Researcher: A phenylalanine on a helix of our target, a transposase family protein, sits amid the binder's hydrophobic side chains.

The target sequence is: MAKKTTQFDYEILVRYMLPKGMLDTFEVTNVDEECTGLYDETNTEIRILHINLDERDLRDDMWHDLKPNGFTEPRVFNDFPVREHKVALHVRRRRWLTEDGKNQLLDTPALIADGTSYSIEFAAFLKEMVGYLPSDGPMRGAILPD

The starting minibinder, 72 residues long, is: RLEELIELAEKLSPEGVRLAIRLFFALYYLRRRGFKISEEKLERVIKRFAGSYPDEEAVVEFLRALFEIYDQ

Modelled complex:
């Protein structure tokens, strides 16, 4: 009679569309579709799926002395597209206050390819497929030269 | 053939399914934009991502089958 929680079903499906291991350290807080009103060369509207994620509380027993200090400003980067949408991940990390009063982030796996606006996996994909990383992201109308 | 794709998908681990889905969507998007996807590039991309996983062969078979259907 009682239905099983749909929360598990949702997270299972999303895991296949996000970077490896991302939902272990982050949770999705919002998903929005942006219809840009711009069209690519195939006369298809450029749409962006905005996925907002917040870092989970990753303190272990040794770090109980760290006090919450809010979140970072969102860092936005491009990830693999989903169907006809470009994907932009908006990631906020948790800030922690040390006893010295300094702001600190916990050591977590890197998400963004150094010096780029692309996820590590997507940057690797683009370099393999096209040999470079476009400055405006791969799904903006003219992702790649024809 | 849908039955053939289902049989190939059953050989994939959860990480293999994730890899296949993400690669398919990216490759599909690029092809829609006129980017040519050669067999050589497909294998290079799969090796780049799947080289440390036992699923590499299954992922390659699944993606090849999927793109054959898409090309039809």
């Amino acid at each position: 009679m009682a239905k099983k929680t749909t929360q598990f079903d949702y997270e299972i499906l999303v895991r296949y569309m996000l970077p490896k291991g991302m939902l272990d350290t982050f949770e999705v807080t919002n998903v929005d579709e942006e219809c840009t009103g711009l069209y690519d060369e195939t006369n298809t509207e450029i749409r962006i799926l905005h996925i907002n994620l917040d870092e989970r509380d990753l303190r272990d027993d040794m770090w109980h002395d760290l006090k919450p200090n809010g979140f970072t400003e969102p860092r936005v980067f491009n990830d693999f597209p989903v169907r006809e949408h470009k994907v932009a991940l908006h990631v906020r990390r948790r800030r922690w206050l040390t006893e010295d009063g300094k702001n600190q982030l916990l050591d977590t796996p890197a998400l963004i390819a150094d010096g780029t606006s692309y996820s590590i996996e997507f940057a690797a994909f683009l370099k393999e497929m096209v040999g470079y990383l476009p400055s405006d992201g791969p799904m903006r109308g003219a992702i790649l030269p024809d | 053939r849908l039955e053939e794709l289902i049989e190939l998908a059953e050989k994939l681990s959860p990480e293999g399914v994730r890899l296949a889905i993400r690669l398919f969507f990216a490759l599909y998007y690029l092809r829609r934009r006129g980017f040519k996807i050669s067999e050589e590039k497909l294998e290079r991309v799969i090796k780049r991502f799947a080289g440390s996983y036992p699923d590499e062969e299954a992922v390659v078979e699944f993606l090849r089958a999927l793109f054959e259907i898409y090309d039809q």

What surrounds that ring?

Modeller: That is target F125, which forms a hydrophobic patch with F80, P81 and M129, bordered by the target's acidic D40, D79, E84, E121 and E128. Binder helices 2 and 3 cover it. All structures and effects on binding here are computed predictions, not measurements.

Researcher: Does Y28→R/K41→Q make the binder stickier?

Modeller: Yes, it is predicted to be stickier. On helix 2, Y28 only grazes target R83 and E84, whereas arginine forms a salt bridge with E84. On helix 3, glutamine keeps lysine's packing and backbone hydrogen bond to target M129. The new bridge may explain the gain, though neither mutation is isolated. This mutant becomes the parent sequence.

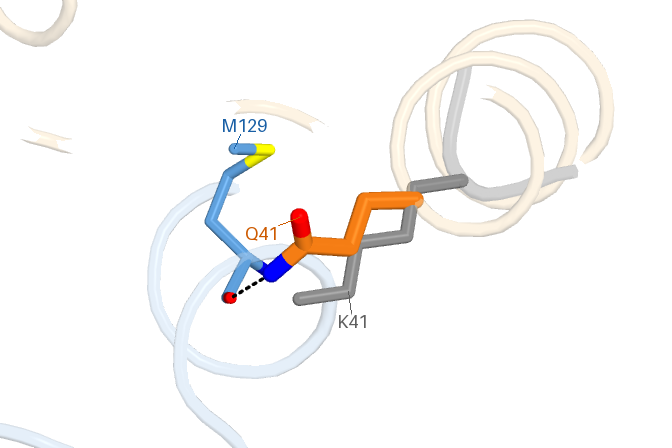
K41→Q beside target M129, with the old side chain gray, the new one orange and target residues blue. Each close-up shows one of several predicted models, with close polar atoms joined by dashes; some don't hold up in repeat predictions, and the text doesn't count them.

Researcher: True or false: R22→I/F35→E strengthens binding.

Modeller: False; predicted binding gets far weaker. R22 on helix 2 bridges to target D79 and E121 and hydrogen-bonds to the M17 and L18 backbone, which isoleucine's side chain cannot do. Loop residue F35 rests on target M129 and V130. The mutant cannot be placed reliably, so its contacts are unknown.

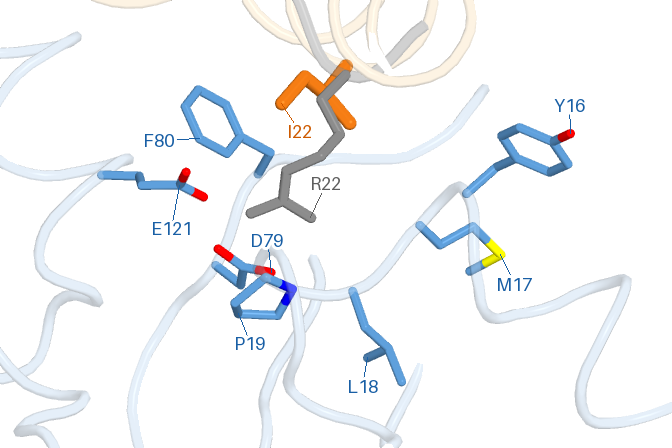
R22→I with target M17, L18, D79, F80 and E121.

Researcher: Is E3→R/F25→N/R33→Q expected to enhance or reduce affinity?

Modeller: It is expected to reduce it. Position 3, on helix 1, makes no lasting contact either way. On helix 2, N25 gives up target M17, keeps V82 and hydrogen-bonds to the R83 backbone. Q33 trades salt bridges with target D40 and E84 for a hydrogen bond to D40. The individual effects cannot be separated here.

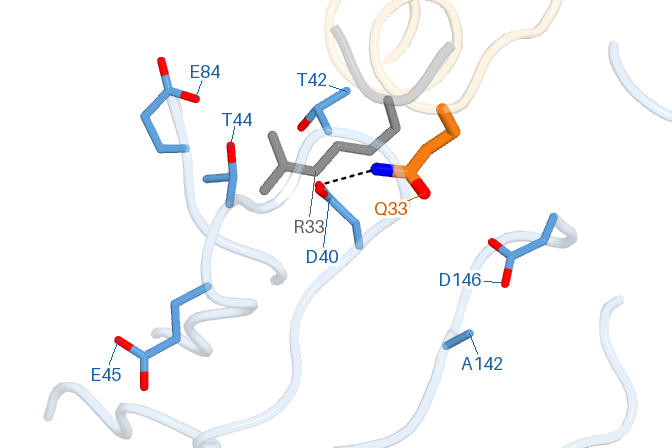
R33→Q with target D40, T44 and E84.

Researcher: Is R18→V/F49→L a poorer binder than the parent sequence?

Modeller: Yes, a far poorer one in the prediction, with no dependable placement. R18 on helix 2 reaches target E121 and the L18 backbone, while F49 on helix 3 lies against target E121, A124 and F125. The smaller replacements plausibly fall short.

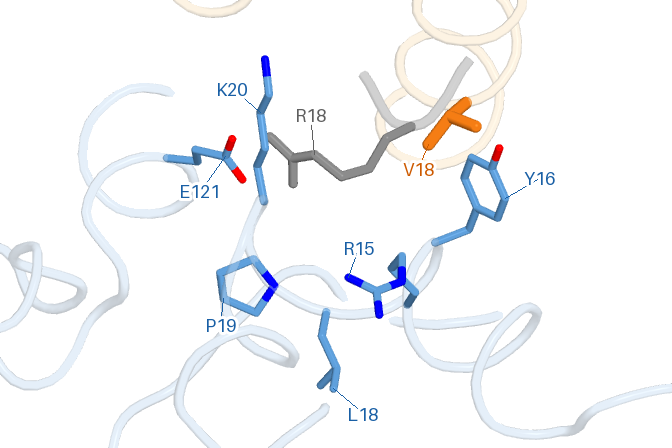
R18→V with target Y16, L18, K20 and E121.

Researcher: If we make F25→N/F35→R, do we lose affinity?

Modeller: No, predicted affinity is kept. N25 again exchanges packing against target M17 for the R83 backbone bond. R35 hydrogen-bonds to the target's M129 backbone and lies along V130 and P145, so polar contacts may offset the lost rings. The parent sequence stays.

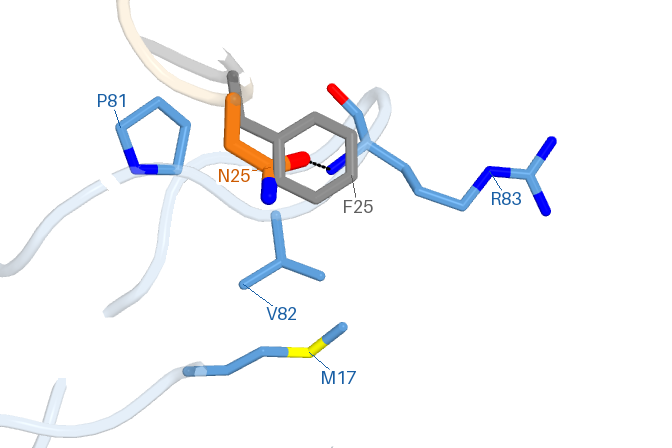
F25→N with target M17, P81, V82 and R83.

Researcher: Does R33→A/R48→M make the binder stickier?

Modeller: No, it is modelled as about equally sticky, and is not kept. A33 loses the bridges to target D40 and E84. On helix 3, M48 loses the bridge to target E128 but packs against it and A124, while binder L30 gains target V130. Added packing may compensate.

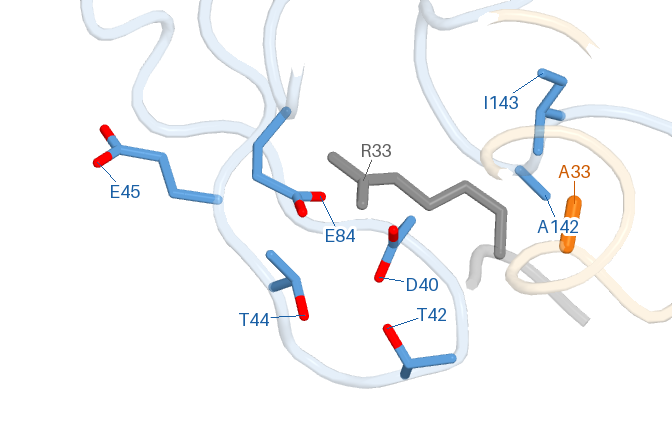
R33→A with target D40, T44 and E84.

Researcher: True or false: F25→R/F35→Y strengthens binding.

Modeller: False; computed binding is much weaker. R25 hydrogen-bonds to the target backbone at M17, F80 and P81, and Y35 keeps its packing while bonding to target M129. However, binder A26 loses target P81, and binder R28 and Y29 lose their E84 contacts. Accommodating the long arginine may disturb its neighbours.

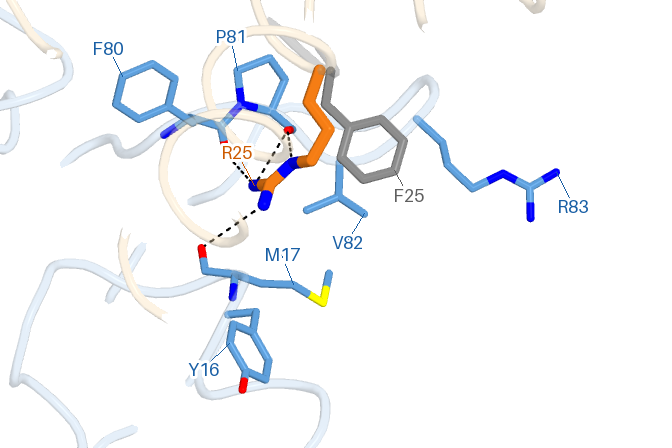
F25→R with target M17, F80, P81 and V82.

Researcher: Should R22→F/F25→I enhance or reduce affinity?

Modeller: It is expected to reduce it greatly, and no trustworthy arrangement emerges. F25's ring against target M17, V82 and R83 is gone, as is R22's charge beside target D79 and E121. Both mutants replacing R22 fare alike, suggesting that it anchors the binder, although neither changes it alone.

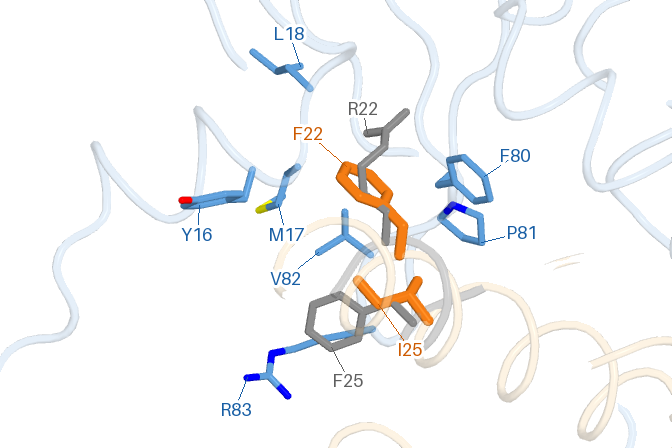
R22→F/F25→I with target M17, L18, F80, V82 and R83.

Researcher: Is V17→L/Q41→N a poorer binder than the parent sequence?

Modeller: Yes, it is predicted to be poorer. L17 on helix 2 still touches target Y16. N41 touches target M129 but loses the backbone hydrogen bond, and binder V45 loses target E128. Asparagine may be too short for a bond that lysine and glutamine both make.

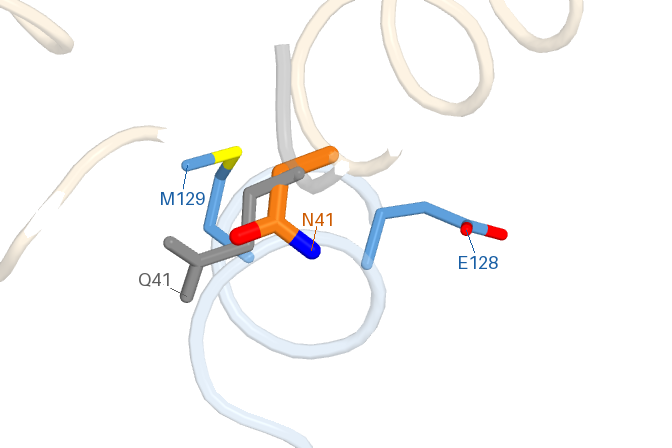
Q41→N with target E128 and M129.

Researcher: If we make F25→N/G51→P, do we lose affinity?

Modeller: No, we are predicted to gain it, and this becomes the parent sequence. N25 again leaves target M17 and bonds to the R83 backbone. Binder R48 swaps its bridge to target E128 for packing against A124. Position 51 on helix 3 has no stable target contact before or after. Since earlier mutants with N25 show no gain, proline may help by shaping the backbone, but the contacts leave this unresolved.

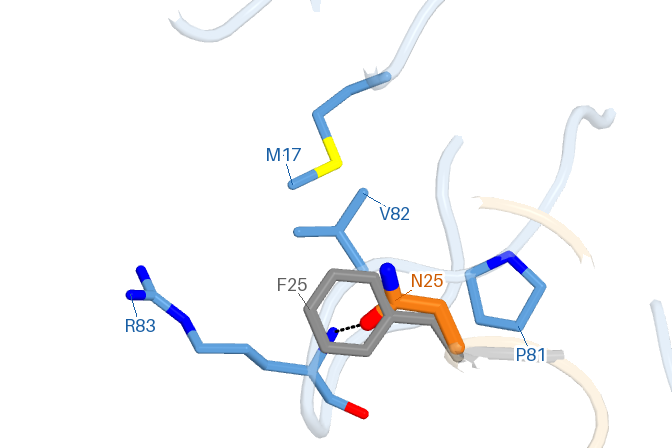
F25→N beside target M17, P81, V82 and R83.

Researcher: Does E15→D/E40→A make the binder stickier?

Modeller: No, about equally sticky by prediction, so the parent sequence stays. D15 on helix 2 gains a salt bridge with target K20 and avoids the like charge of target E121. Position 40 on helix 3 stays off the interface. Better charge pairing brings no evident benefit here.

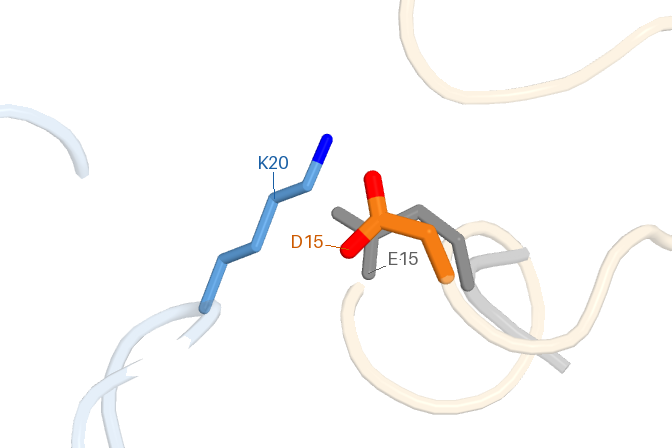
E15→D with target K20.

Researcher: True or false: L23→F/R28→H/R33→D strengthens binding.

Modeller: False; modelled binding is far weaker, and the binder shifts. On helix 2, F23 adds target F80 to its F125 contact, and H28 hydrogen-bonds to target E84, which R28 only brushes in the parent sequence. D33 loses target D40, T44 and E45. Repulsion from that acidic loop may contribute.

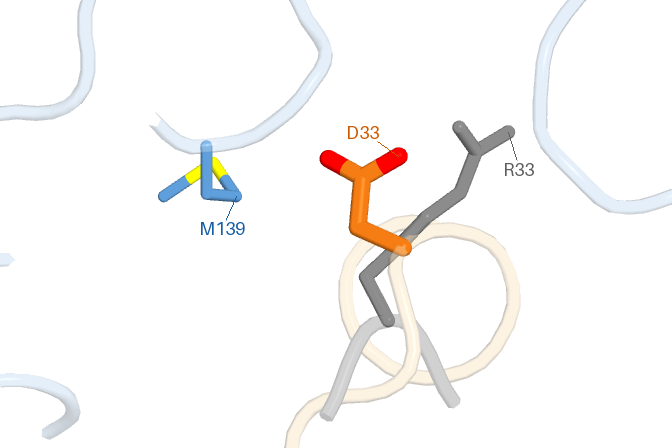
R33→D with target M139, the old binder overlaid on the new pose.

Researcher: Is L19→M/A26→G/L27→F expected to enhance or reduce affinity?

Modeller: It is expected to enhance it, and all three helix 2 mutations join the parent sequence. L19 merely skims target E121, whereas M19 reaches target F80. G26 largely withdraws from target F80, P81 and F125, F27 retains target F125 and M129, and binder N25 gains target P81. Removing a methyl group between larger side chains may seat the helix better.

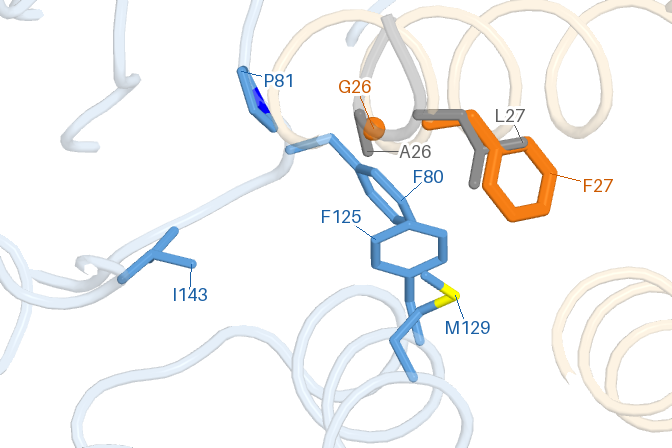
A26→G/L27→F with target F80, P81, F125 and M129.

Researcher: Is R33→V/R48→N a poorer binder than the parent sequence?

Modeller: Yes, far poorer as modelled. V33 loses the bridge to target D40 and packing against T44. N48 hydrogen-bonds to target E128 but leaves A124. Binder R32 takes over the D40 bridge, apparently without making up the difference.

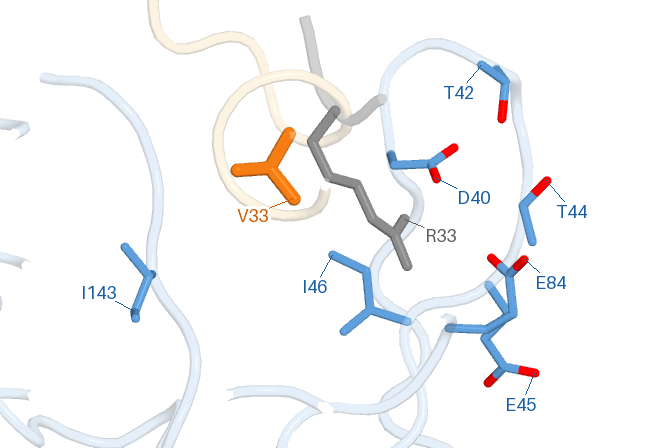
R33→V with target D40, T44, I46 and I143.

Researcher: If we make R33→Q/F49→L, do we lose affinity?

Modeller: Yes, predicted affinity falls sharply. Q33 scarcely reaches target D40, though binder R32 again pairs with it. L49 keeps target E121 but loses A124 and F125, so the mutant probably loosens both a charged and a hydrophobic contact area.

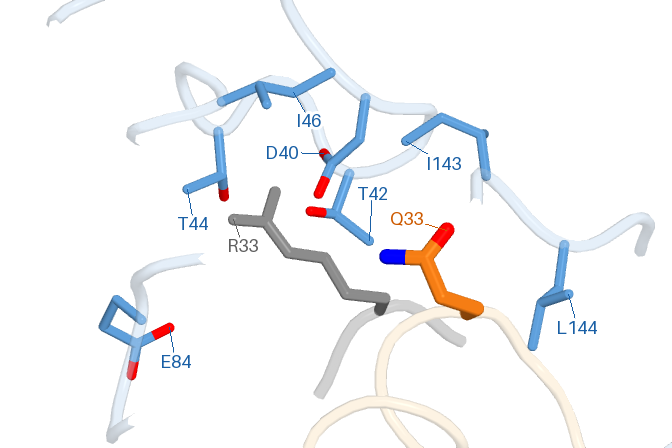
R33→Q with target D40, T44 and L144.

Researcher: Does M19→L/R48→K/F49→L make the binder stickier?

Modeller: No, it is predicted to be less sticky. L19 loses target F80, K48 trades packing against target A124 and E128 for an E128 salt bridge, and L49 again misses target A124 and F125. Binder R33 gains a bridge to target E84, but the lost packing seems to outweigh the new pairs.

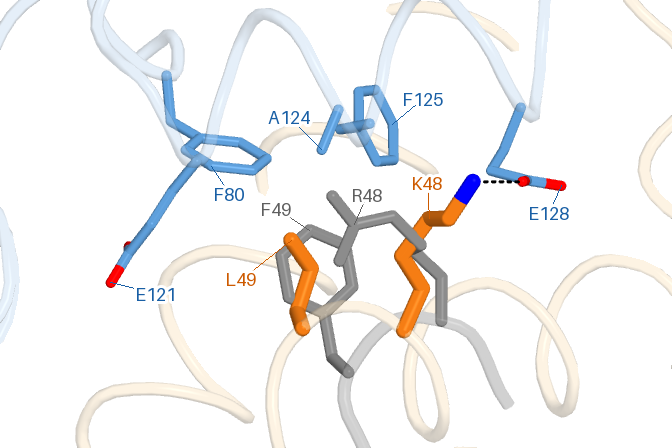
R48→K/F49→L with target E121, A124, F125 and E128.

Researcher: True or false: Y29→F/R33→Q/R48→K strengthens binding.

Modeller: False; predicted binding is much weaker. On helix 2, F29 keeps target P81 and K86 but exchanges E84 for I143. Q33 also turns to target I143, leaving D40 and T44, while K48 bridges to target E128 and leaves A124. Disengaging from the acidic loops is a plausible cost.

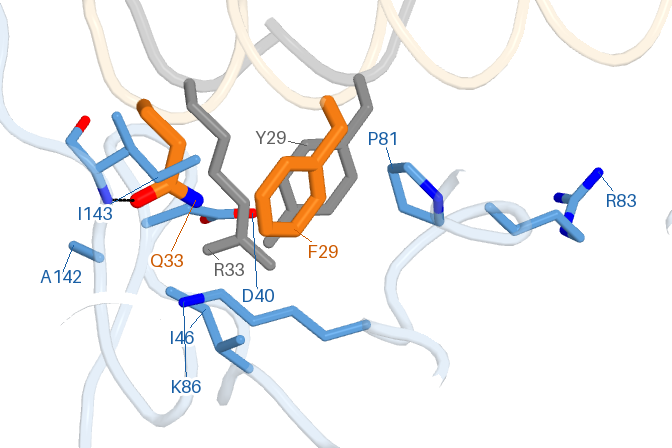
Y29→F/R33→Q with target D40, P81, K86 and I143.

Researcher: Which design is best overall?

Modeller: The one carrying L19→M/F25→N/A26→G/L27→F/Y28→R/K41→Q/G51→P. It is predicted to bind far better than the start, with a confidently modelled interface.

Its sequence is: RLEELIELAEKLSPEGVRMAIRLFNGFRYLRRRGFKISEEQLERVIKRFAPSYPDEEAVVEFLRALFEIYDQ

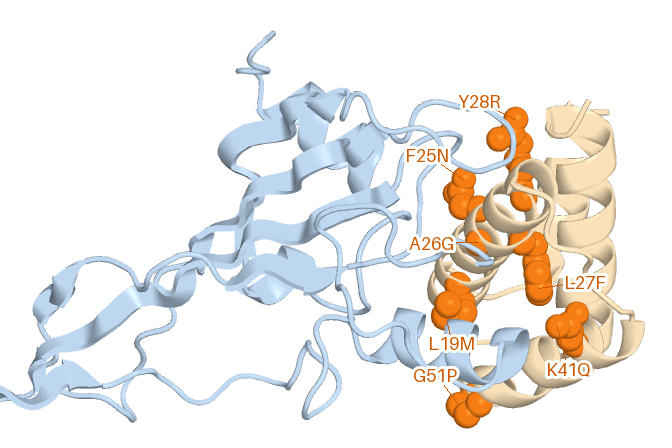
The final complex, with the target pale blue, the binder pale orange and side chains that differ from the start as orange spheres.

Researcher: What does this target want from a binder?

Modeller: The predictions favor a hydrophobic centre flanked by long polar side chains, although every mutant combines mutations, so individual roles are inferred. Binder M19, L23, F27, L30, V45 and F49 cover the target's F80, F125 and M129 patch, with a small residue at binder position 26. Binder R18 and R22 pair with target E121 and grip the backbone around L18, and R22 also reaches target D79. Binder N25 and Q41 bond to the target backbone at R83 and M129, while binder R28, R33 and R44 meet target E84, D40 and E128 respectively.

The predictions disfavor hydrophobic replacements at binder positions 18 and 22, arginine at 25, asparagine at 41 and leucine at 49. They also favor keeping R33, whose loss is tolerated only in R33→A/R48→M. An added hydrogen bond or salt bridge is no guarantee of better predicted binding, particularly when existing packing is given up.